# Changing a nanobody against sarcosine oxidase subunit gamma

Target, sarcosine oxidase subunit gamma from Azospirillum: MGSAAMPDAPYVQAPALITEDRITGAWETVPTGKILLRGDPADRLFHRVVTQALGAGPPTEPNRVQTARSGPIVWFGPDEWLAEVPDGDCGRRLEELRRGLAGTHAAAVDVSDCHVVFRLSGARARDVLAKTCPLDLRPRSFGPGDCARSRLGQASVCVILADPSPVFRIFVPRSIADYAGQLLFTGMEEFAAPPAGRG

Starting nanobody, numbered sequentially along its chain: EVQLVESGGGLVQTGGSLRLSCTASGSISSFLMSGWYRQVPGTQYELVAGITRLGITQYEDSVKGRFTISRDNAKNTLYLQMNSLKPEDTGMYYCAGITTVLYYNSWGQGTQVTVSS

Backbone model:
Amino acid sequence: MGSAAMPDAPYVQAPALITEDRITGAWETVPTGKILLRGDPADRLFHRVVTQALGAGPPTEPNRVQTARSGPIVWFGPDEWLAEVPDGDCGRRLEELRRGLAGTHAAAVDVSDCHVVFRLSGARARDVLAKTCPLDLRPRSFGPGDCARSRLGQASVCVILADPSPVFRIFVPRSIADYAGQLLFTGMEEFAAPPAGRG
Amino acid sequence: EVQLVESGGGLVQTGGSLRLSCTASGSISSFLMSGWYRQVPGTQYELVAGITRLGITQYEDSVKGRFTISRDNAKNTLYLQMNSLKPEDTGMYYCAGITTVLYYNSWGQGTQVTVSS
């Protein structure tokens, strides 16, 4: 039977490149729900509704990530946040948000299909990002729980330091995600190759 | 678009060897990475061996030292030399190539490897 010629699973483990410096890159293998929140950070109703739906309020300090029971809530701007939630939970949490925010100027929008998340880790992860990202990624300048909107080459991205080992999560618009992912992969390859020399 | 065809699977005794081949209908040098995956029914796919565009190889820990991935860009062919085979190497082996980072663009139909005691 020819059923093996059409894989049963549309997603397989994303390629990882493991080197002596332990560089690994992973692409989103299980889609997550992504909810864009807009609202007034000083509005107590907004804060309460978000806390009830996601398990924590949106961070009001610029460039910070708030860990919530549902997942991270990422600061995108003074009145804008991106909440990542488990894929199966997105519809329910979105309805809770919309119901609680009804009649206000705040909004919650499902943007799950608009972004891809890359995970980049390893001792050389900062070097890989630095090839095409202008952020100051030194640990004193970019610590755990920090986020920043920036660029990866020509791609507008949001970079998060999730873990000090380091583990970066990089949110990229789906329309340019393949471009951004190839930049990361090429950068990982470059640091994985043996140094030029006496061969 | 690029089609991959595996061959070389079969039945072999413990300690034996097999060489898997994967021939592509187009240039394999365009892949960011190509490699061999295997699946035992009821389990997840696992990367057995991979090779990047620059030739960096990676191996699953249980096959290191026994399996060798290689390629011939002129023939658009990827190889997996499997030596010192064990019953736990039994499974369906797939050739795969990646041109995008979001998912594999090309999969073969698979070739069965069965290692008997």

All structures and binding effects here are computed rather than measured, reflecting how a predictive model judges each variant's interface.

## Candidate 1: I98A

Problem: In the binder's CDR3, I98 rests against target P15. What happens when it shrinks to alanine?

Solution: The predicted effect is positive, and I98A enters the running best. Alanine still reaches target P15. Binder M33 and V101 gain contact with target F185, and the V101 backbone hydrogen-bonds to target W27, although binder T99 loses its backbone bond to target Q182. A smaller side chain probably lets neighboring residues settle closer.

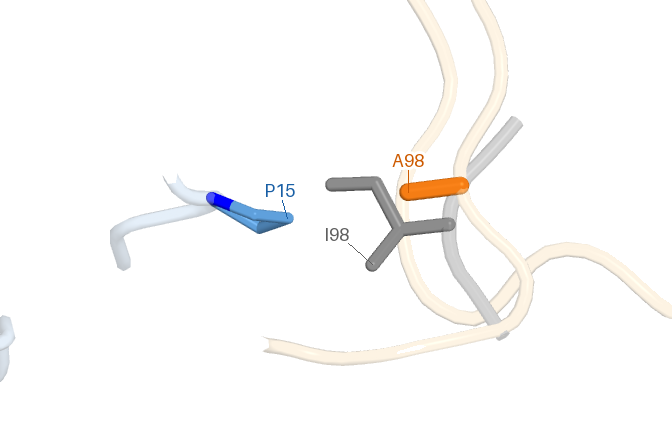
I98A beside target P15, with the old side chain gray, the new one orange and target residues blue. Here and below, any dashes link polar atoms that lie close in one sampled model; only those that persist from model to model count as bonds in the text.

## Candidate 2: T52I and Y104P

Problem: Binder T52 in CDR2 touches target F185 and hydrogen-bonds to E189, while Y104 in CDR3 lies against target P15. How do isoleucine and proline fare in their places?

Solution: The pair comes out far behind the running best in the prediction, with no reliable binding arrangement. Isoleucine lacks threonine's hydroxyl, and proline removes an aromatic ring while constraining the backbone. Either could contribute.

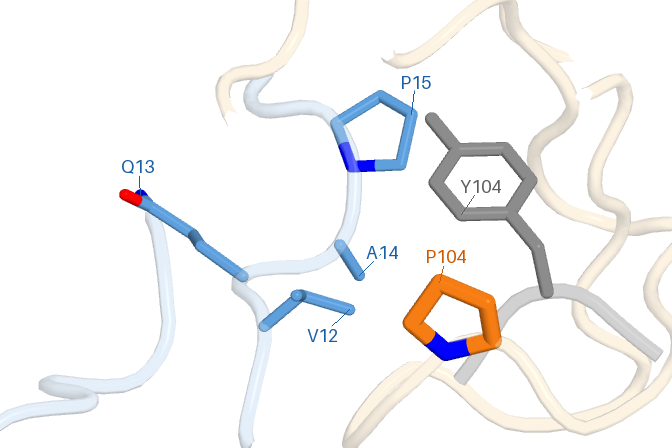
Y104P with target V12, Q13, A14 and P15.

## Candidate 3: M33W

Problem: M33, in the binder's CDR1, contacts target P15 and F185. What does tryptophan do here?

Solution: It is predicted to be severely damaging. The binder can no longer be placed with confidence, perhaps because a rigid double ring cannot fit where flexible methionine does.

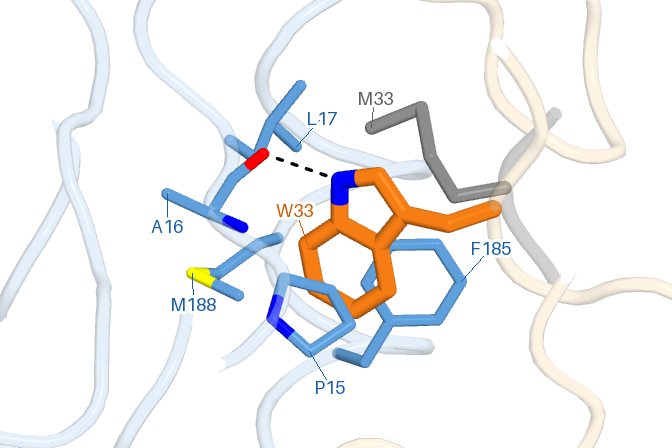
M33W among target P15, A16, L17, F185 and M188.

## Candidate 4: T52I

Problem: Binder T52 sits against target F185 and E189, hydrogen-bonding to the latter. What is the effect of isoleucine alone?

Solution: The predicted effect is negative. I52 keeps target F185 but loses E189, and the binder shifts. Hydrogen bonds from binder R53 to target E189 and from binder Q58 to target A16 also disappear, so the hydroxyl may help position CDR2. The setback is smaller than in candidate 2, suggesting that Y104P adds harm there.

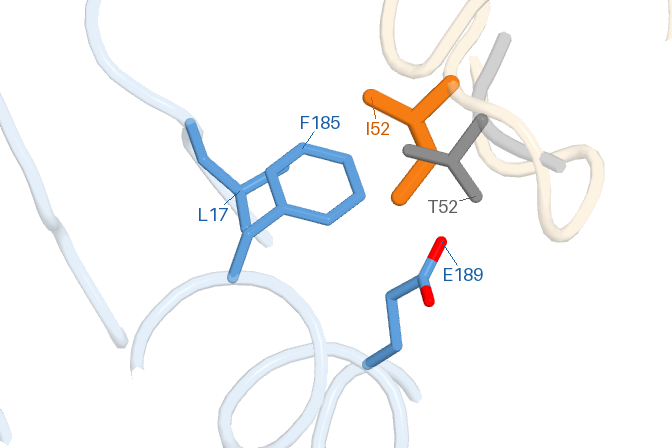
T52I near target L17, F185 and E189.

## Candidate 5: L54T and Y104R

Problem: Binder L54 in CDR2 meets target E189 through packing and a backbone hydrogen bond, and binder Y104 touches target P15. What if they become threonine and arginine?

Solution: In the prediction, this candidate comes out far behind. T54 still hydrogen-bonds to target E189, but R104 lies against target Y11 and the binder moves. Its framework picks up target A9, while its M33 leaves target F185 and CDR2 loses hydrogen bonds. That displacement may explain the result, though neither change is isolated.

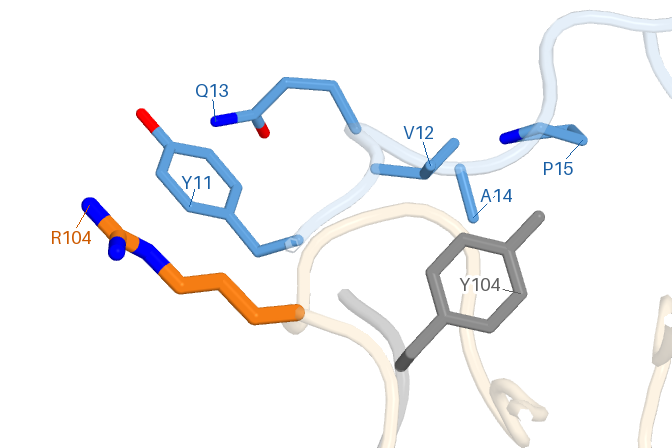
Y104R alongside target residues Y11 through P15.

## Candidate 6: T100M and Y104P

Problem: In the binder's CDR3, T100 hydrogen-bonds to target D178 and Y104 contacts target P15. How does the loop respond to methionine and proline?

Solution: The predicted effect is strongly negative, and no dependable complex emerges. Proline, shared with candidate 2, is a plausible cause because it restricts loop shape, but this pair cannot establish that.

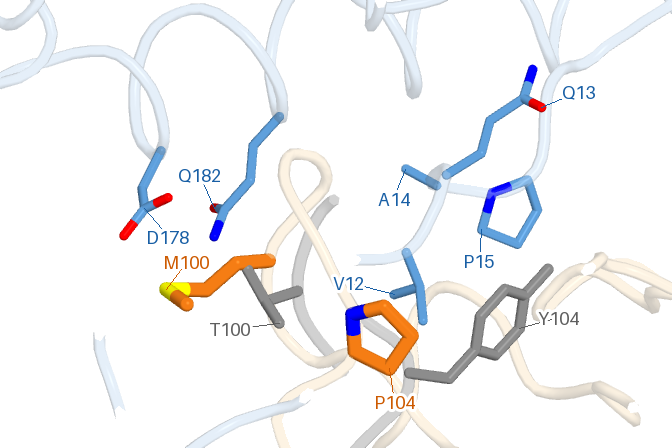
Y104P and T100M with target V12 through P15, D178 and Q182.

## Candidate 7: I56L

Problem: Binder I56 in CDR2 nestles against target L17, A192 and A193. Does switching to its isomer leucine matter?

Solution: Leucine comes out behind in the prediction. It retains target L17 and A192 but loses A193. Since both side chains are hydrophobic and equally large, the patch seems sensitive to where the chain branches.

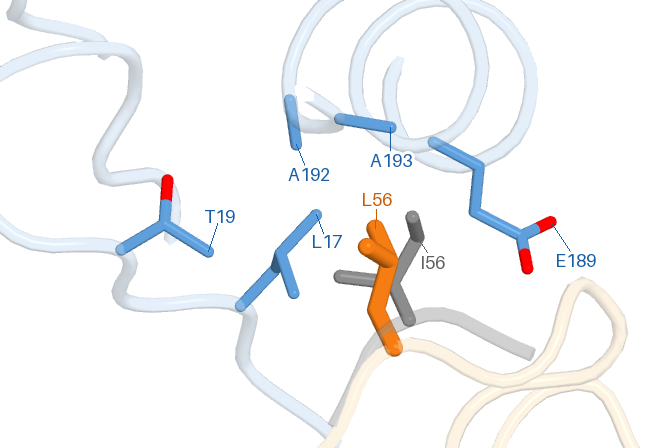
I56L with target L17, T19, E189, A192 and A193.

## Candidate 8: L32Q and I56K

Problem: Binder L32 in CDR1 touches target Q182 and F185, and binder I56 covers target L17, A192 and A193. What follows from glutamine and lysine?

Solution: Together they are predicted to be highly damaging, leaving the binder's placement uncertain. Both bring polar groups to largely nonpolar contacts, where shedding water would probably be costly. Their separate effects are unknown.

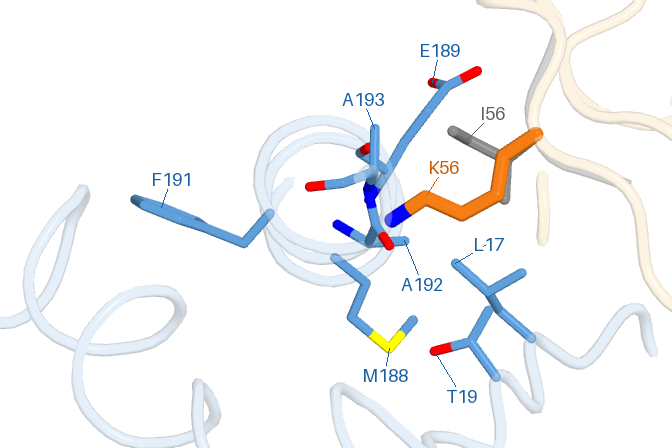
I56K, overlaid on the running best's pose, near target L17, E189, A192 and A193.

## Candidate 9: T99F and Y103W

Problem: In the binder's CDR3, T99 only grazes target Q182, and Y103 brushes target Q13, A14 and P15. What do the larger phenylalanine and tryptophan bring?

Solution: They bring a large negative predicted effect. F99 hardly meets target Q182, and W103 just skims target V12. Meanwhile, binder T52 loses its packing with target F185, as does binder V101 with target D178. The extra bulk apparently disturbs existing contacts without building useful ones.

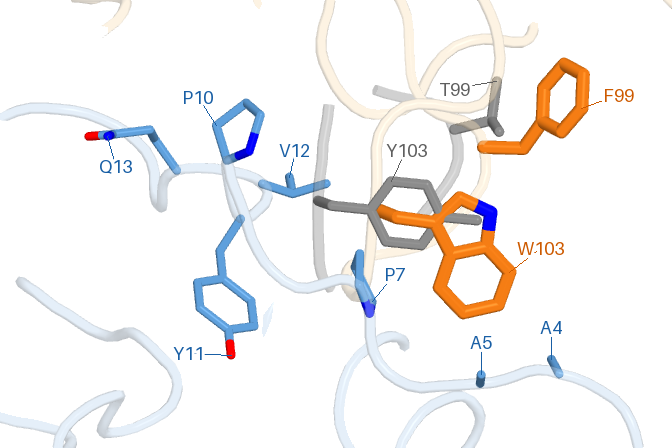
Y103W and T99F with target residues including P7, P10, Y11, V12 and Q13.

## Candidate 10: T100I and L102T

Problem: Binder T100 hydrogen-bonds to target D178, and its CDR3 neighbor L102 leans on target W27, A177 and D178. How do isoleucine at 100 and threonine at 102 compare?

Solution: This combination comes out far behind in the prediction, without a trustworthy pose. Threonine may be too short and polar for leucine's mostly hydrophobic site, although I100 could also contribute.

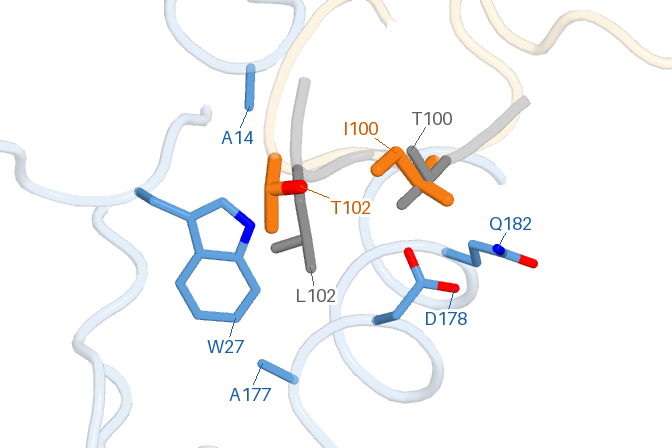
L102T and T100I with target A14, W27, A177, D178 and Q182.

## Candidate 11: A98L

Problem: A98 in the running best touches target P15. What happens when it grows to leucine?

Solution: The change is predicted to be very damaging. L98 makes no consistent target contact, binder T52 loses target F185, and binder L102 loses target D178. With alanine ahead of both isoleucine and leucine, this position appears to need a small side chain.

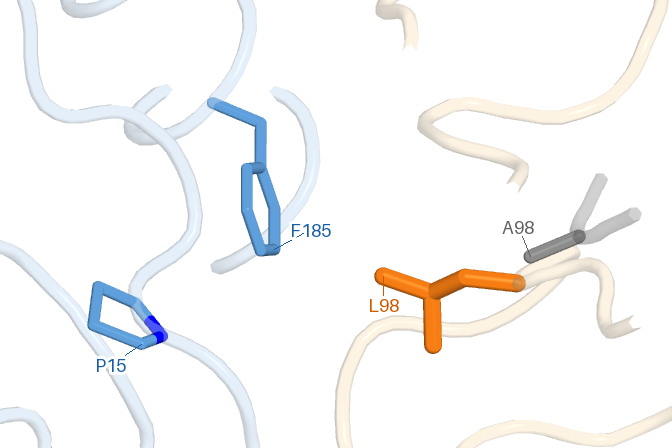
A98L beside target P15 and F185.

## Candidate 12: L54R and T100M

Problem: Binder L54 rests on target E189 and bonds to it through the backbone, while binder T100 hydrogen-bonds to target D178. What results from arginine at 54 and methionine at 100?

Solution: The pair is predicted to be advantageous, and both changes join I98A in the running best. R54 preserves the contacts with target E189, while M100 only brushes target P15, D178 and Q182. The binder shifts: its L102 reaches target V116 and F118, and its framework D61 forms a salt bridge with target R22, though its V101 loses the backbone bond to target W27. The new seating may explain the gain, and arginine may suit the acidic surroundings, but neither change can take sole credit.

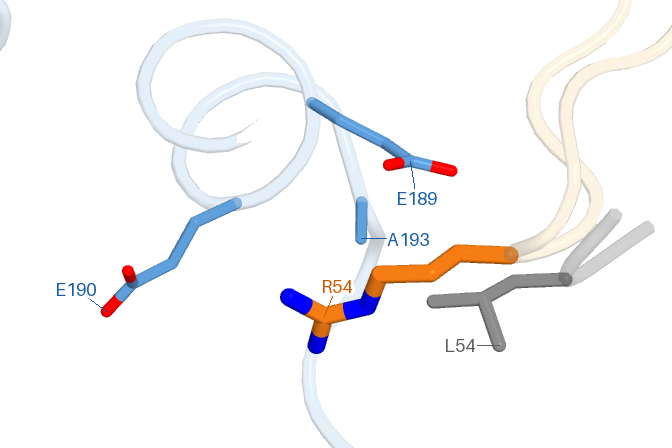
L54R near target E189, E190 and A193.

## Candidate 13: R54K

Problem: Binder R54 now supplies the packing and backbone hydrogen bond to target E189. How does lysine compare?

Solution: Lysine is predicted to be tolerated, with essentially no difference, so the running best keeps R54. K54 holds the same contacts and adds a salt bridge to target E190. That bridge may be worth little because water competes for exposed charges.

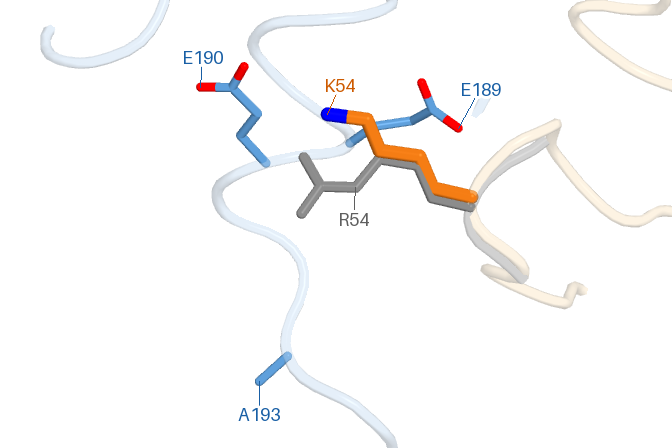
R54K with target E189, E190 and A193.

## Candidate 14: L102I

Problem: Binder L102 now sits against target V116, F118 and A177. What does isoleucine do in its place?

Solution: The predicted effect is sharply negative, and the complex has no well-defined arrangement. Hydrophobicity hardly changes, so shape is the likely cause: branching next to the backbone may spoil the fit or alter CDR3's conformation.

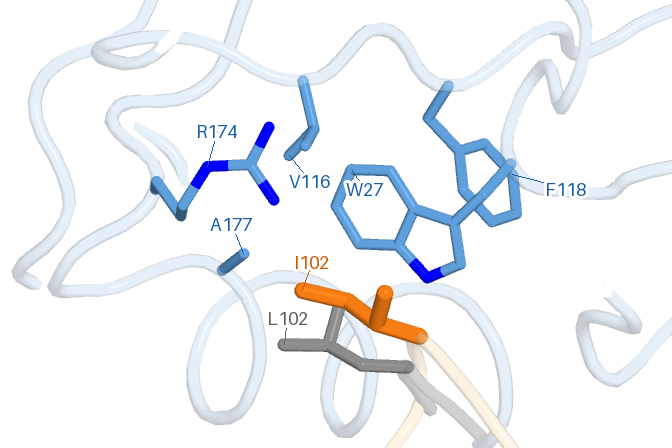
L102I among target W27, V116, F118, R174 and A177.

## Candidate 15: T52K and M100D

Problem: Binder T52 engages target F185 and E189, while binder M100 lightly touches target P15, D178 and Q182. What if they become lysine and aspartate?

Solution: The candidate comes out far behind in the prediction and cannot be docked reliably. Lysine may be too long for threonine's site, and aspartate may repel target D178. The pair leaves these explanations unresolved.

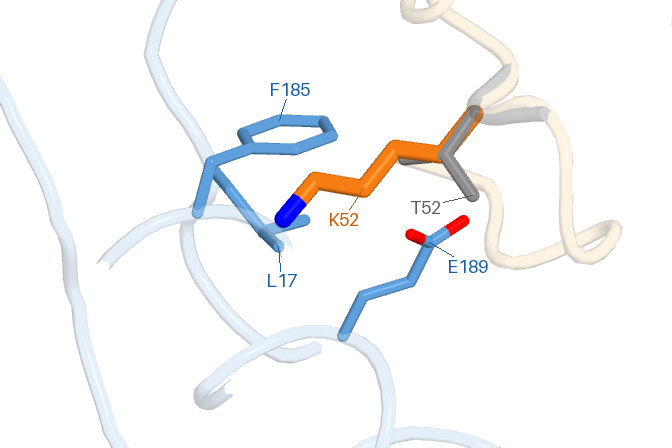
T52K, superimposed on the running best's pose, with target L17, F185 and E189.

## Candidate 16: L32R and Y104Q

Problem: Binder L32 contacts target Q182. Binder Y104 lies along target Q13, A14 and P15, sharing a backbone-to-backbone hydrogen bond with Q13. How do arginine at 32 and glutamine at 104 fare?

Solution: They are predicted to be severely damaging, with no credible pose to inspect. Losing leucine's nonpolar surface, tyrosine's flat ring or both could be responsible.

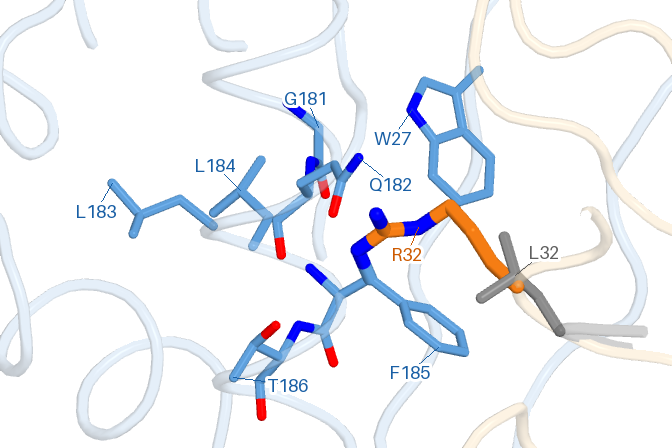
L32R near target W27 and residues G181 through T186.

## Candidate 17: T52K and R53K

Problem: In the binder's CDR2, T52 touches target F185 and hydrogen-bonds to E189, which binder R53 only grazes. What does lysine at both positions do?

Solution: The predicted effect is strongly negative, and the binding geometry is unresolved. As in candidate 15, K52 may crowd the site despite the opposite charge nearby, but replacing R53 could matter too.

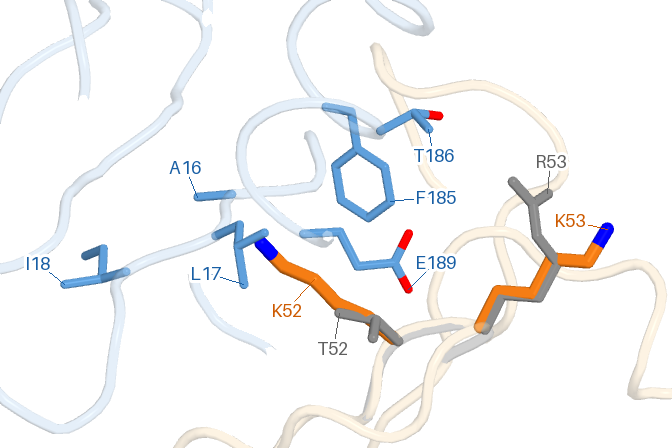
T52K and R53K, laid onto the running best's pose, near target L17, F185, T186 and E189.

## Candidate 18: R53H

Problem: Binder R53 makes only marginal contact with target E189. What happens with histidine there?

Solution: Histidine comes out far behind in the prediction, and the binder finds no convincing position. Arginine's sparse contacts do not explain so large an effect. Its charge or its influence on CDR2's shape might be involved.

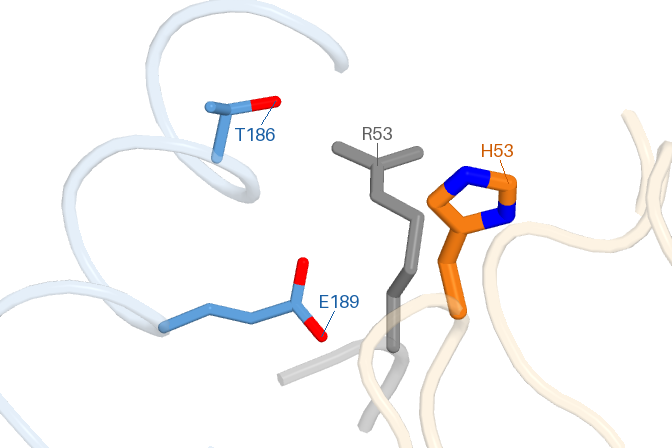
R53H beside target T186 and E189.

## The resulting design

The overall best is candidate 12, carrying L54R, I98A and T100M. It comes out far ahead of the starting nanobody in the prediction, and its interface is modelled with moderate confidence.

Final sequence: EVQLVESGGGLVQTGGSLRLSCTASGSISSFLMSGWYRQVPGTQYELVAGITRRGITQYEDSVKGRFTISRDNAKNTLYLQMNSLKPEDTGMYYCAGATMVLYYNSWGQGTQVTVSS

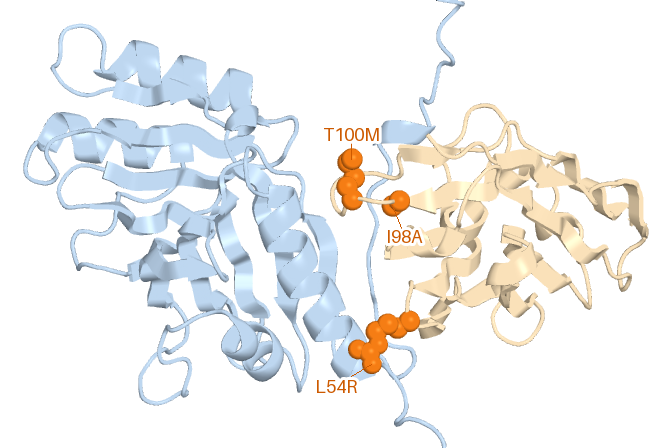
The final complex, with the target pale blue, the binder pale orange and the side chains from L54R, I98A and T100M as orange spheres.

## What this target wants from a binder

The predictions favor closely fitted hydrophobic side chains. Binder V101 meets target W27 and F185, binder L102 meets V116, F118 and A177, binder M33 spans P15 and F185, and binder I56 covers A192 and A193. Shape matters enough that exchanging leucine and isoleucine at binder position 56 or 102 is predicted to weaken binding.

Around target E189, they favor a small hydroxyl-bearing residue at binder position 52, arginine at 53, and arginine or lysine about equally at 54, where the gain is seen only alongside M100. Near target Q13 to P15, they favor alanine at binder position 98 and probably tyrosine at 104, though that tyrosine is only replaced in paired changes. Hydrogen bonds from binder Q58 and framework salt bridges to target E20 and R22 add modelled support that no candidate tests directly.

The predictions argue against extra bulk at binder positions 33 and 98. Paired changes also caution against enlarging 99 and 103 together, placing polar or charged groups at 32 and 56, and using lysine at 52 or proline at 104.